User: The target is an ATPase from Flavobacteriaceae.

Target sequence: MESTDNSIVIQQIFDKPINIVWEAISNPKQMQQWFFEQIEDFKPEIGFKTSFVVTVEDRIYTHLWELTDVIPQKKIVYNWKYLEHQGNANVIFELFEVENKTKLVLTNLGLESFPNNIPEFTHQSCVDGWNYFIKNSLKNYLSQ

Starting minibinder: MVLPKSQVKRFIAEALSKMSEEEVERAAGRVSDPETRRRVLAGLLESWRRVKAGGDPEELPYAELKELQHALLQ

In silico complex, binder last:
Amino acid sequence: MESTDNSIVIQQIFDKPINIVWEAISNPKQMQQWFFEQIEDFKPEIGFKTSFVVTVEDRIYTHLWELTDVIPQKKIVYNWKYLEHQGNANVIFELFEVENKTKLVLTNLGLESFPNNIPEFTHQSCVDGWNYFIKNSLKNYLSQ
Amino acid sequence: MVLPKSQVKRFIAEALSKMSEEEVERAAGRVSDPETRRRVLAGLLESWRRVKAGGDPEELPYAELKELQHALLQ
């Protein structure tokens, strides 16, 4: 079977300075507002581990996050996997200053390591999910 | 992506609350498959009417949530 590129890259410019966007992606009380309301704890520190549960149509997904790189106000890298399923992915948030605004680049790698028969893990589902989180949810959150 | 259905429903409701009927029709019109486009259009218009009437987002139909979300994210 040929290998396919299942990576996702999404970019969004926010009309806020880097320190504001950094807090939104690294402060758990803020992340609960735009990302996952189920997040219980988060510290932007290399090696930090956390977990939380999301249920979809009676399917349980226990997110297991470990931060593998953190550069304050610039970068957060997740190892992202689920208790109930094989596989793991990397999720990378990167911030860049653009003219007094902030460009966020979201990169999601390793999606092919997850089971290919789970609706939530399809490439299109993940593209739609990141578009929702970054271009809609976070954008609205930062515009208030 | 692992998103609770209630969160998807709230997204759809919020998006529709800011749209005119014409904008809803344009969103559905971006769907290329004619049969899917017809169902998405019907679902979005029904949801839009419920939202404009102040309806509960939890009452949006499940069967079309992913297609409705996809159309609104374009």
């Amino acid at each position: 079977m040929e290998s396919t590129d299942n990576s996702i890259v999404i970019q969004q410019i926010f009309d806020k300075p880097i320190n504001i966007v950094w807090e939104a992606i690294s402060n758990p009380k803020q992340m609960q507002q735009w990302f996952f309301e189920q997040i219980e704890d988060f510290k932007p520190e290399i090696g930090f581990k956390t977990s939380f549960v999301v249920t979809v149509e009676d399917r349980i997904y226990t997110h297991l996050w470990e931060l593998t790189d953190v550069i304050p106000q610039k970068k957060i890298v997740y190892n992202w996997k689920y208790l109930e399923h094989q596989g793991n992915a990397n999720v990378i948030f990167e911030l860049f200053e653009v003219e007094n605004k902030t460009k966020l680049v979201l990169t999601n790698l390793g999606l092919e390591s997850f089971p290919n028969n789970i609706p939530e893990f399809t490439h299109q589902s993940c593209v739609d999910g990141w578009n929702y989180f970054i271009k809609n949810s976070l954008k609205n959150y930062l515009s208030q | 992506m692992v998103l609770p259905k209630s969160q998807v429903k709230r997204f759809i409701a919020e998006a529709l609350s800011k749209m005119s009927e014409e904008e809803v029709e344009r969103a559905a019109g971006r769907v290329s498959d004619p049969e899917t486009r017809r169902r998405v259009l019907a679902g979005l218009l029904e949801s839009w009417r419920r939202v404009k009437a102040g309806g509960d987002p939890e009452e949006l139909p499940y069967a079309e949530l992913k297609e409705l979300q996809h159309a609104l994210l374009q």

Reply: All structures and effects on binding here are computed predictions, not measured results.

User: After V2→Q + Q69→R in the binder, does binding go down?

Reply: Yes, predicted binding drops sharply, so the starting design remains the current lead. Binder V2, in the N-terminal loop, nestles among target V54, Y61, H63, Y82 and E120, while Q69 in helix 4 only grazes target Y132. Polar glutamine may suit that largely hydrophobic pocket poorly, but the variant cannot be placed reliably, and either swap could be responsible.

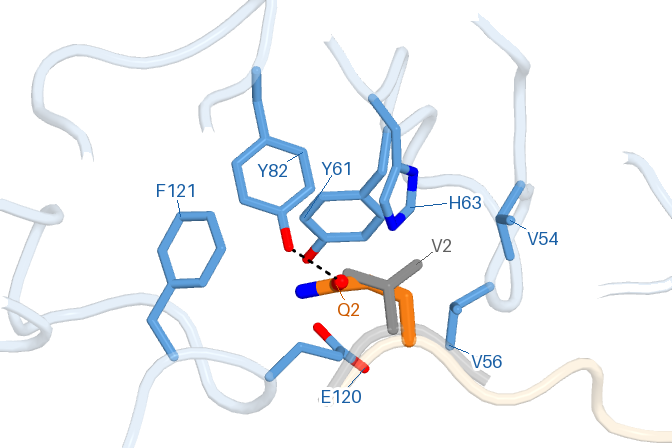
V2→Q near target V54, Y61 and Y82, with the old side chain gray, the new one orange and target residues blue. Throughout, dashed lines are the polar contacts of just the one model drawn; only those that persist from model to model count as bonds in the text.

User: How does V2→W + P4→D fare against the current lead?

Reply: It is predicted to fare worse and is dropped. Binder loop residues V2 and P4 both rest on target V54. Tryptophan might crowd that spot, or aspartate might bring an unwelcome charge, but there is no dependable structure to check.

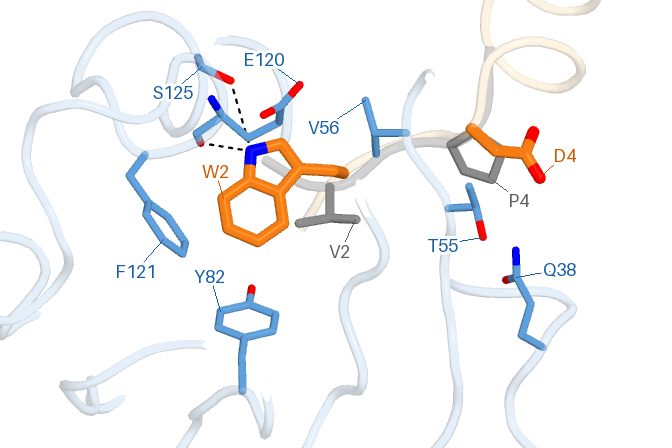
V2→W + P4→D with target Q38, V56, Y82 and E120.

User: Consider Q7→R + L68→M. Does it raise, lower or preserve binding?

Reply: It raises predicted binding and becomes the current lead. In binder helix 1, Q7 hydrogen-bonds to the target's F35 backbone and leans on Y132. Arginine, longer and richer in donors, keeps both, adds bonds to target Y132 and the W34 backbone, and reaches F133, although binder M1 loses a backbone bond to target S125. Position 68 in helix 4 makes no lasting contact, so R7 is the likelier contributor, though not isolated.

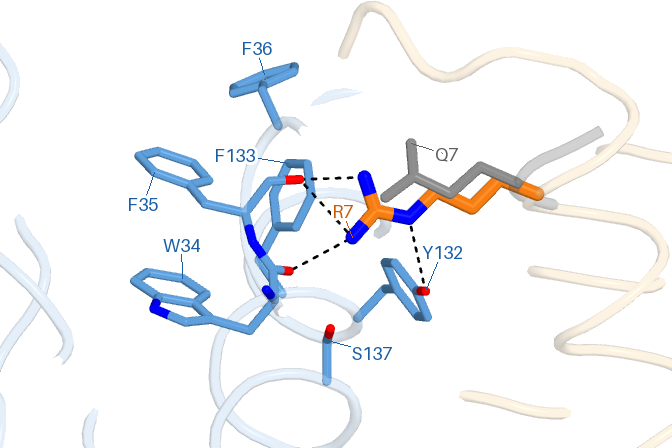
Q7→R with target W34, F35, Y132 and F133.

User: Does R7→A + K66→I reduce affinity?

Reply: Yes, computed affinity falls steeply, and the lead stands. Alanine cannot make the hydrogen bonds of binder R7 or match its reach across the target's aromatic rings, while K66 in helix 4 has no steady contact to lose. That points tentatively to position 7, though the variant has no reliable placement.

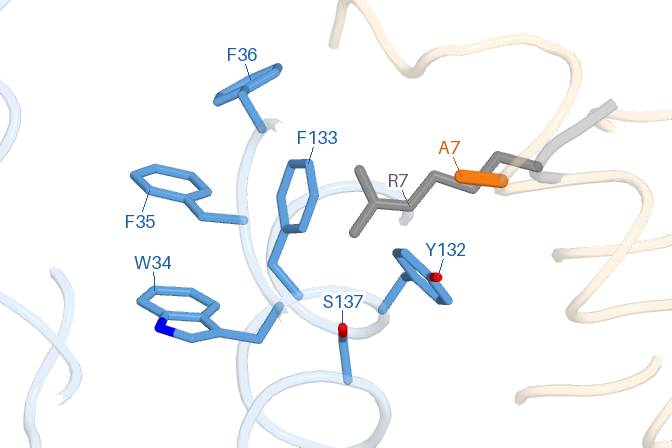
R7→A with target W34, F35 and Y132.

User: What would you expect from R7→Y + Q69→V?

Reply: Expect much weaker binding, so neither swap stays. Binder Y7 lies against target F36, E37, Y132 and F133 and bonds to the E37 backbone, but gives up arginine's bonds to W34, F35 and Y132. Binder V69 loses glutamine's faint touch on target Y132. A rigid ring may fit position 7 poorly, or the shorter side chain at 69 may hurt.

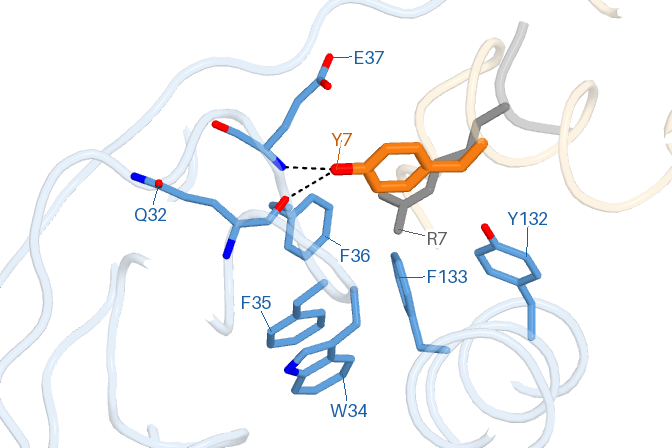
R7→Y with target F36, E37, Y132 and F133.

User: How does Q69→W change affinity?

Reply: It raises predicted affinity and joins the current lead. Where glutamine only brushes target Y132, tryptophan packs against both D128 and Y132. Its broad ring probably bridges a gap between binder helix 4 and this target helix.

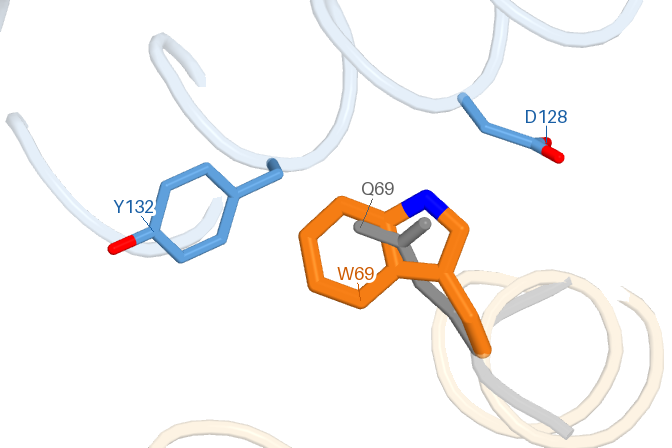
Q69→W with target D128 and Y132.

User: After M1→Q + F11→M, does binding go down?

Reply: Yes, predicted binding falls a long way, and the pair is discarded. The binder's terminal M1 tucks against target G129, W130 and F133 while its backbone bonds to E120 and S125. Binder F11, in helix 1, covers target Y132 and N136. Both swaps could weaken hydrophobic packing, but no trustworthy complex emerges to show how.

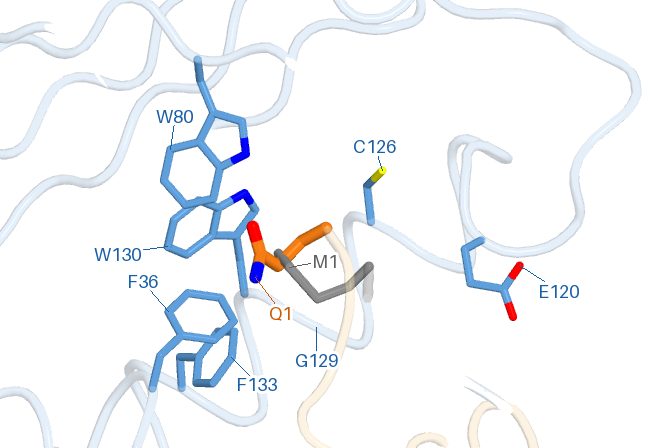
M1→Q with target G129, W130 and F133.

User: How does V2→L + L73→V compare with the current lead?

Reply: It fares far worse in the prediction and is set aside. Leucine may overfill the pocket around binder V2, while valine may fall short of target D128 and Y132, which L73 reaches from helix 4. Without a credible bound structure, both remain guesses.

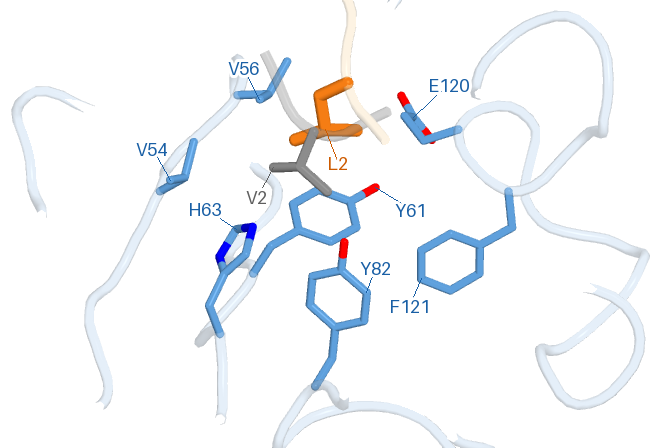
V2→L with target V54, Y61, H63 and Y82.

User: Consider W69→L. Is binding raised, lowered or preserved?

Reply: Predicted binding is greatly lowered, so W69 stays. Leucine hardly reaches target D128 and leaves Y132, and binder L3, P4 and K5 lose contacts too, despite some gains at L3 and R7. Hydrophobicity alone seems insufficient at position 69, where the large flat ring appears to matter.

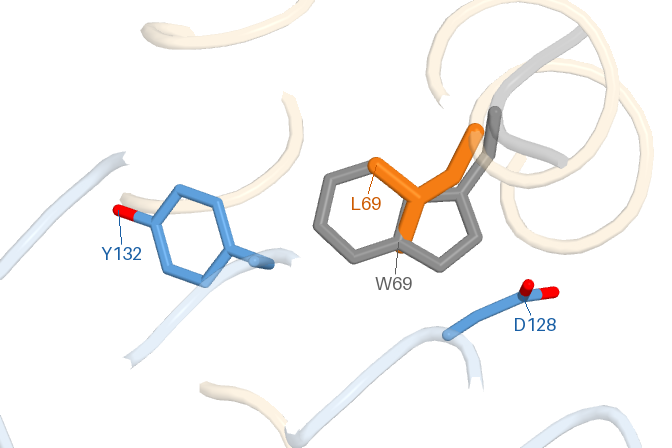
W69→L with target D128 and Y132.

User: Does K66→R reduce affinity?

Reply: No, computed affinity seems steady, and the lead keeps K66 at this step. The lysine has no stable partner, and arginine sits near target R59, another positive charge, which offers no obvious benefit.

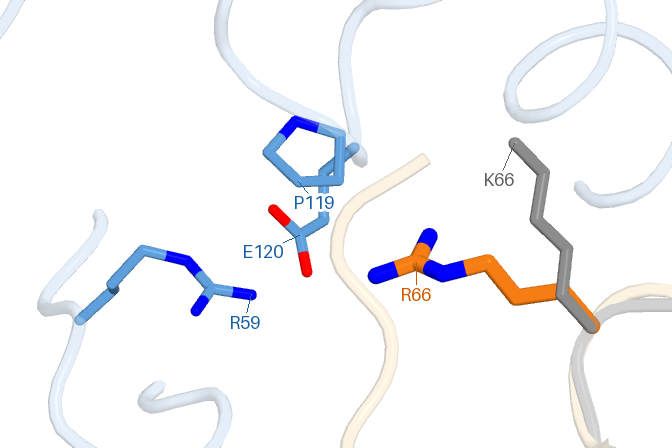
K66→R with target R59, P119 and E120.

User: What would you expect with P4→W + R7→N?

Reply: Expect far weaker binding, leaving the lead unchanged. The binder shifts position: where P4 meets target V54, W4 sits by S125, D128 and G129. Binder N7 still touches target Y132 but makes none of arginine's hydrogen bonds, and binder L3 leaves target Y132 and F133. Added bulk at 4, lost reach at 7, or both may cause the shift.

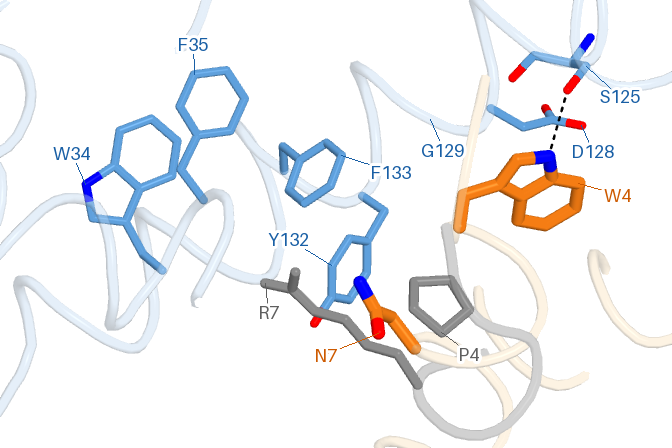
P4→W + R7→N with target S125, D128 and Y132.

User: How does L3→V change affinity?

Reply: It lowers predicted affinity and is not adopted at this step. Either side chain in this binder loop packs against target Y132 and F133, and binder M1 and R7 even gain contacts. The contacts do not explain the decline.

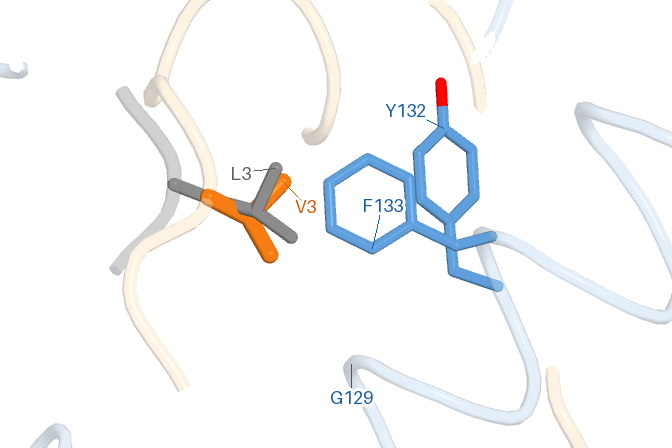
L3→V with target G129, Y132 and F133.

User: After D56→E + K66→R, does binding go down?

Reply: No, predicted binding goes up, and both swaps enter the current lead. Binder R66 now hydrogen-bonds to target S125, while loop position 56 has no steady contact before or after. Binder R7 gains a bond to target S137, and binder Y62 settles onto target V56 and E57 as K5 withdraws. Since K66→R alone is neutral, E56 seems to contribute indirectly, perhaps by adjusting how helix 4 sits.

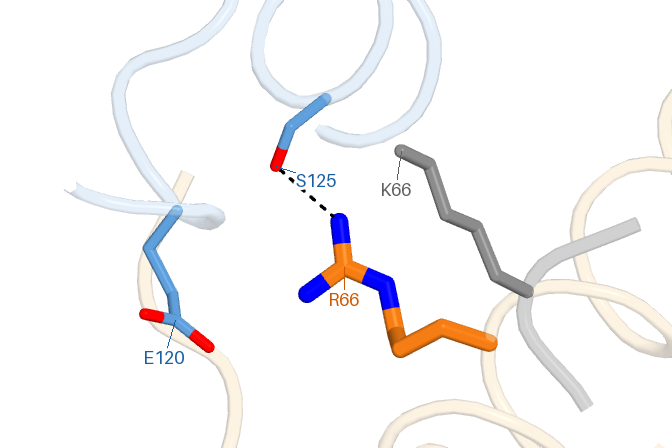
K66→R with target E120 and S125.

User: How does Y62→F + R66→L fare against the current lead?

Reply: It is predicted to fare far worse and is dropped. In binder helix 4, F62 retains tyrosine's contacts with target V56 and E57, but L66 cannot replace arginine's bond to target S125. Binder R7 also loses bonds to target W34 and Y132. Lost polar contacts are a plausible cause, though the swaps cannot be separated.

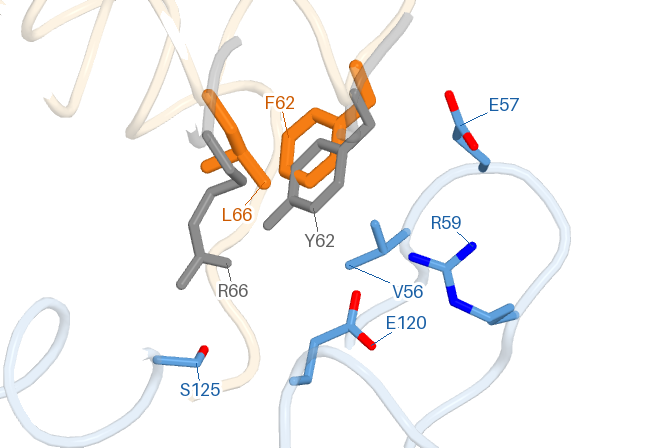
Y62→F + R66→L with target V56, E57 and S125.

User: Consider L3→V + A15→Q. Does it raise, lower or preserve binding?

Reply: It raises modelled binding, and both swaps carry forward. Binder V3 keeps leucine's partners, target Y132 and F133, while Q15 in helix 1 newly skims target N136. Binder M1 gains target C126, P4 gains F36, and R7 trades the W34 backbone for that of Q32. As L3→V alone is unfavorable in the earlier lead, the difference may come from Q15 or from having E56 and R66 in place.

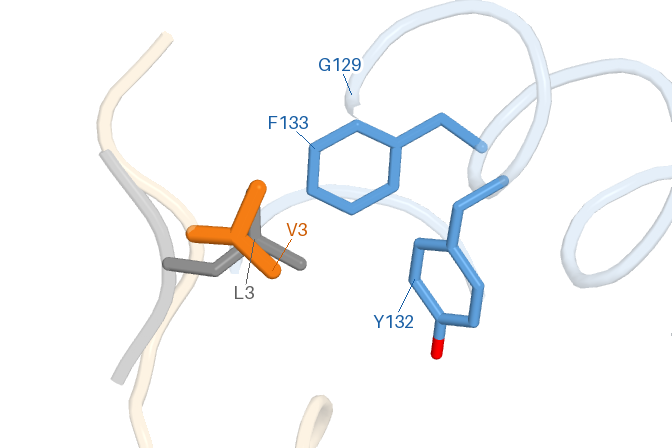
L3→V with target G129, Y132 and F133.

User: Does S6→I + P61→F reduce affinity?

Reply: No, predicted affinity holds about level, and the lead is unchanged. Before and after, binder position 6 in helix 1 only grazes target E37, and loop position 61 only grazes target E57. Larger hydrophobic groups probably gain little beside these acidic residues.

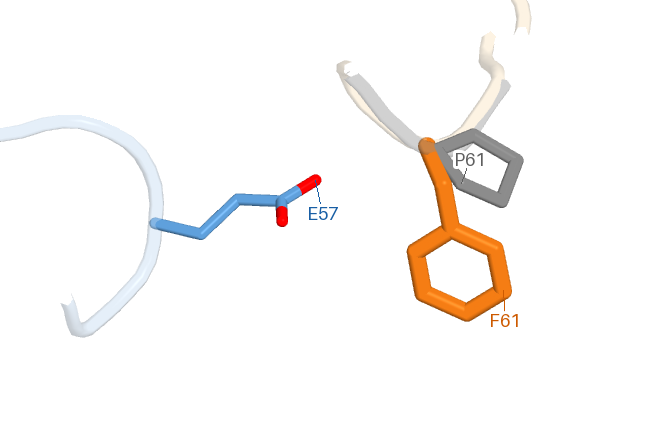
P61→F with target E57.

User: What would you expect from R7→M + Q15→E?

Reply: Expect roughly unchanged binding, so the lead keeps R7 and Q15. Methionine loses all of arginine's hydrogen bonds yet still lies along target Y132 and F133, and binder position 15 stays at the fringe of target N136. Unless E15 compensates, a long, flexible side chain may matter more at 7 than the bonds do. That would also fit the poor predictions for variants carrying alanine, asparagine or tyrosine there.

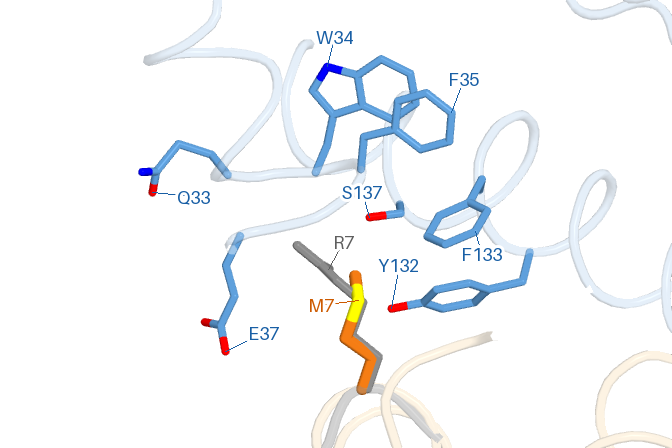
R7→M with target F35, Y132, F133 and S137.

User: How does F11→A + Y62→F change affinity?

Reply: It lowers computed affinity, and neither swap is kept. Binder A11 still touches target Y132 but no longer N136. Binder F62 loses tyrosine's contact with target E120 and its backbone bond to E57. Both swaps trim the interface, so either could account for the loss.

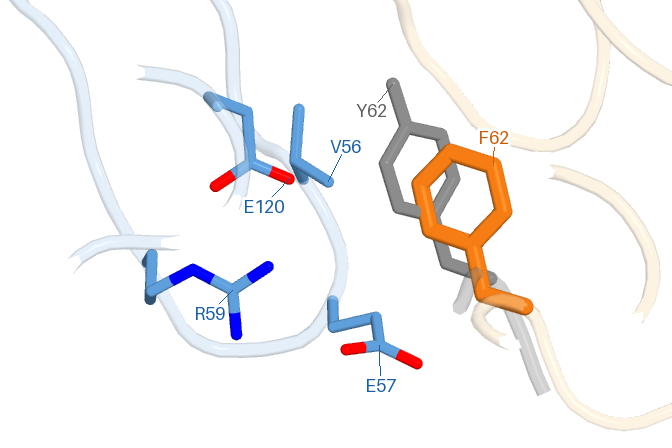
Y62→F with target V56, E57 and E120.

User: After V2→L + Y62→F, does binding go down?

Reply: Yes, predicted binding goes down sharply, and the lead stands. Binder L2 keeps valine's partners and adds target V56 and H63, but F62 again loses target E120 and the E57 bond, while binder P4 and R7 lose their packing on target F36 and F133, respectively. The larger leucine may push neighboring residues out of place, though its effect is not isolated.

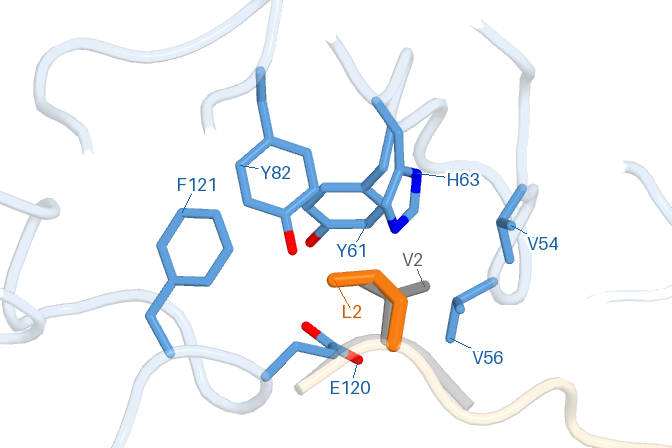
V2→L with target V54, V56, Y61 and H63.

User: Which design comes out best overall?

Reply: It is the one carrying L3→V + Q7→R + A15→Q + D56→E + K66→R + L68→M + Q69→W, which is predicted to bind far better than the start.

Final sequence: MVVPKSRVKRFIAEQLSKMSEEEVERAAGRVSDPETRRRVLAGLLESWRRVKAGGEPEELPYAELREMWHALLQ

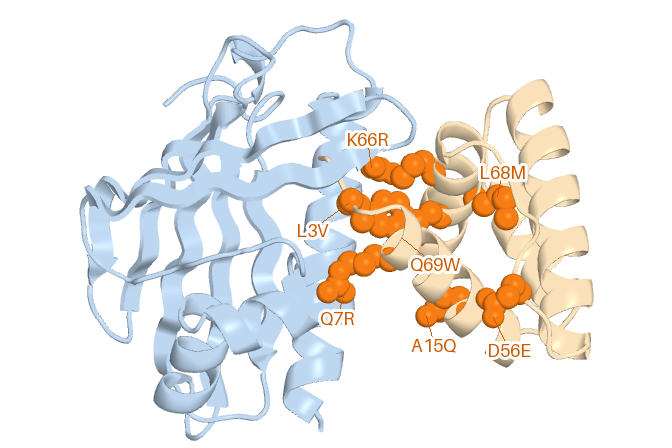
The final complex, with the target pale blue, the binder pale orange and side chains that differ from the start as orange spheres.

User: What does this target want from a binder?

Reply: The predictions favor a snug, hydrophobic N-terminus on the binder: methionine at 1 against target W130 and F133, compact valine at 2 by target V54, Y61 and Y82, leucine or valine at 3 depending on context, and proline at 4. In helix 1, they favor a long, flexible side chain at 7 across target Y132 and F133, either arginine or apparently methionine, and phenylalanine at 11.

In helix 4, the clearest preference is tryptophan at 69, which joins binder H70 and L73 on the target's D128 and Y132 surface. Tyrosine is favored at 62 against target V56, E57 and E120, as is arginine at 66 when it can reach target S125.

The predictions argue against larger or polar residues at 2, bulk or charge at 4, short or aromatic residues at 7, leucine at 69 and removing the hydroxyl at 62. Apart from position 69, these warnings rest on paired swaps, so they are less certain.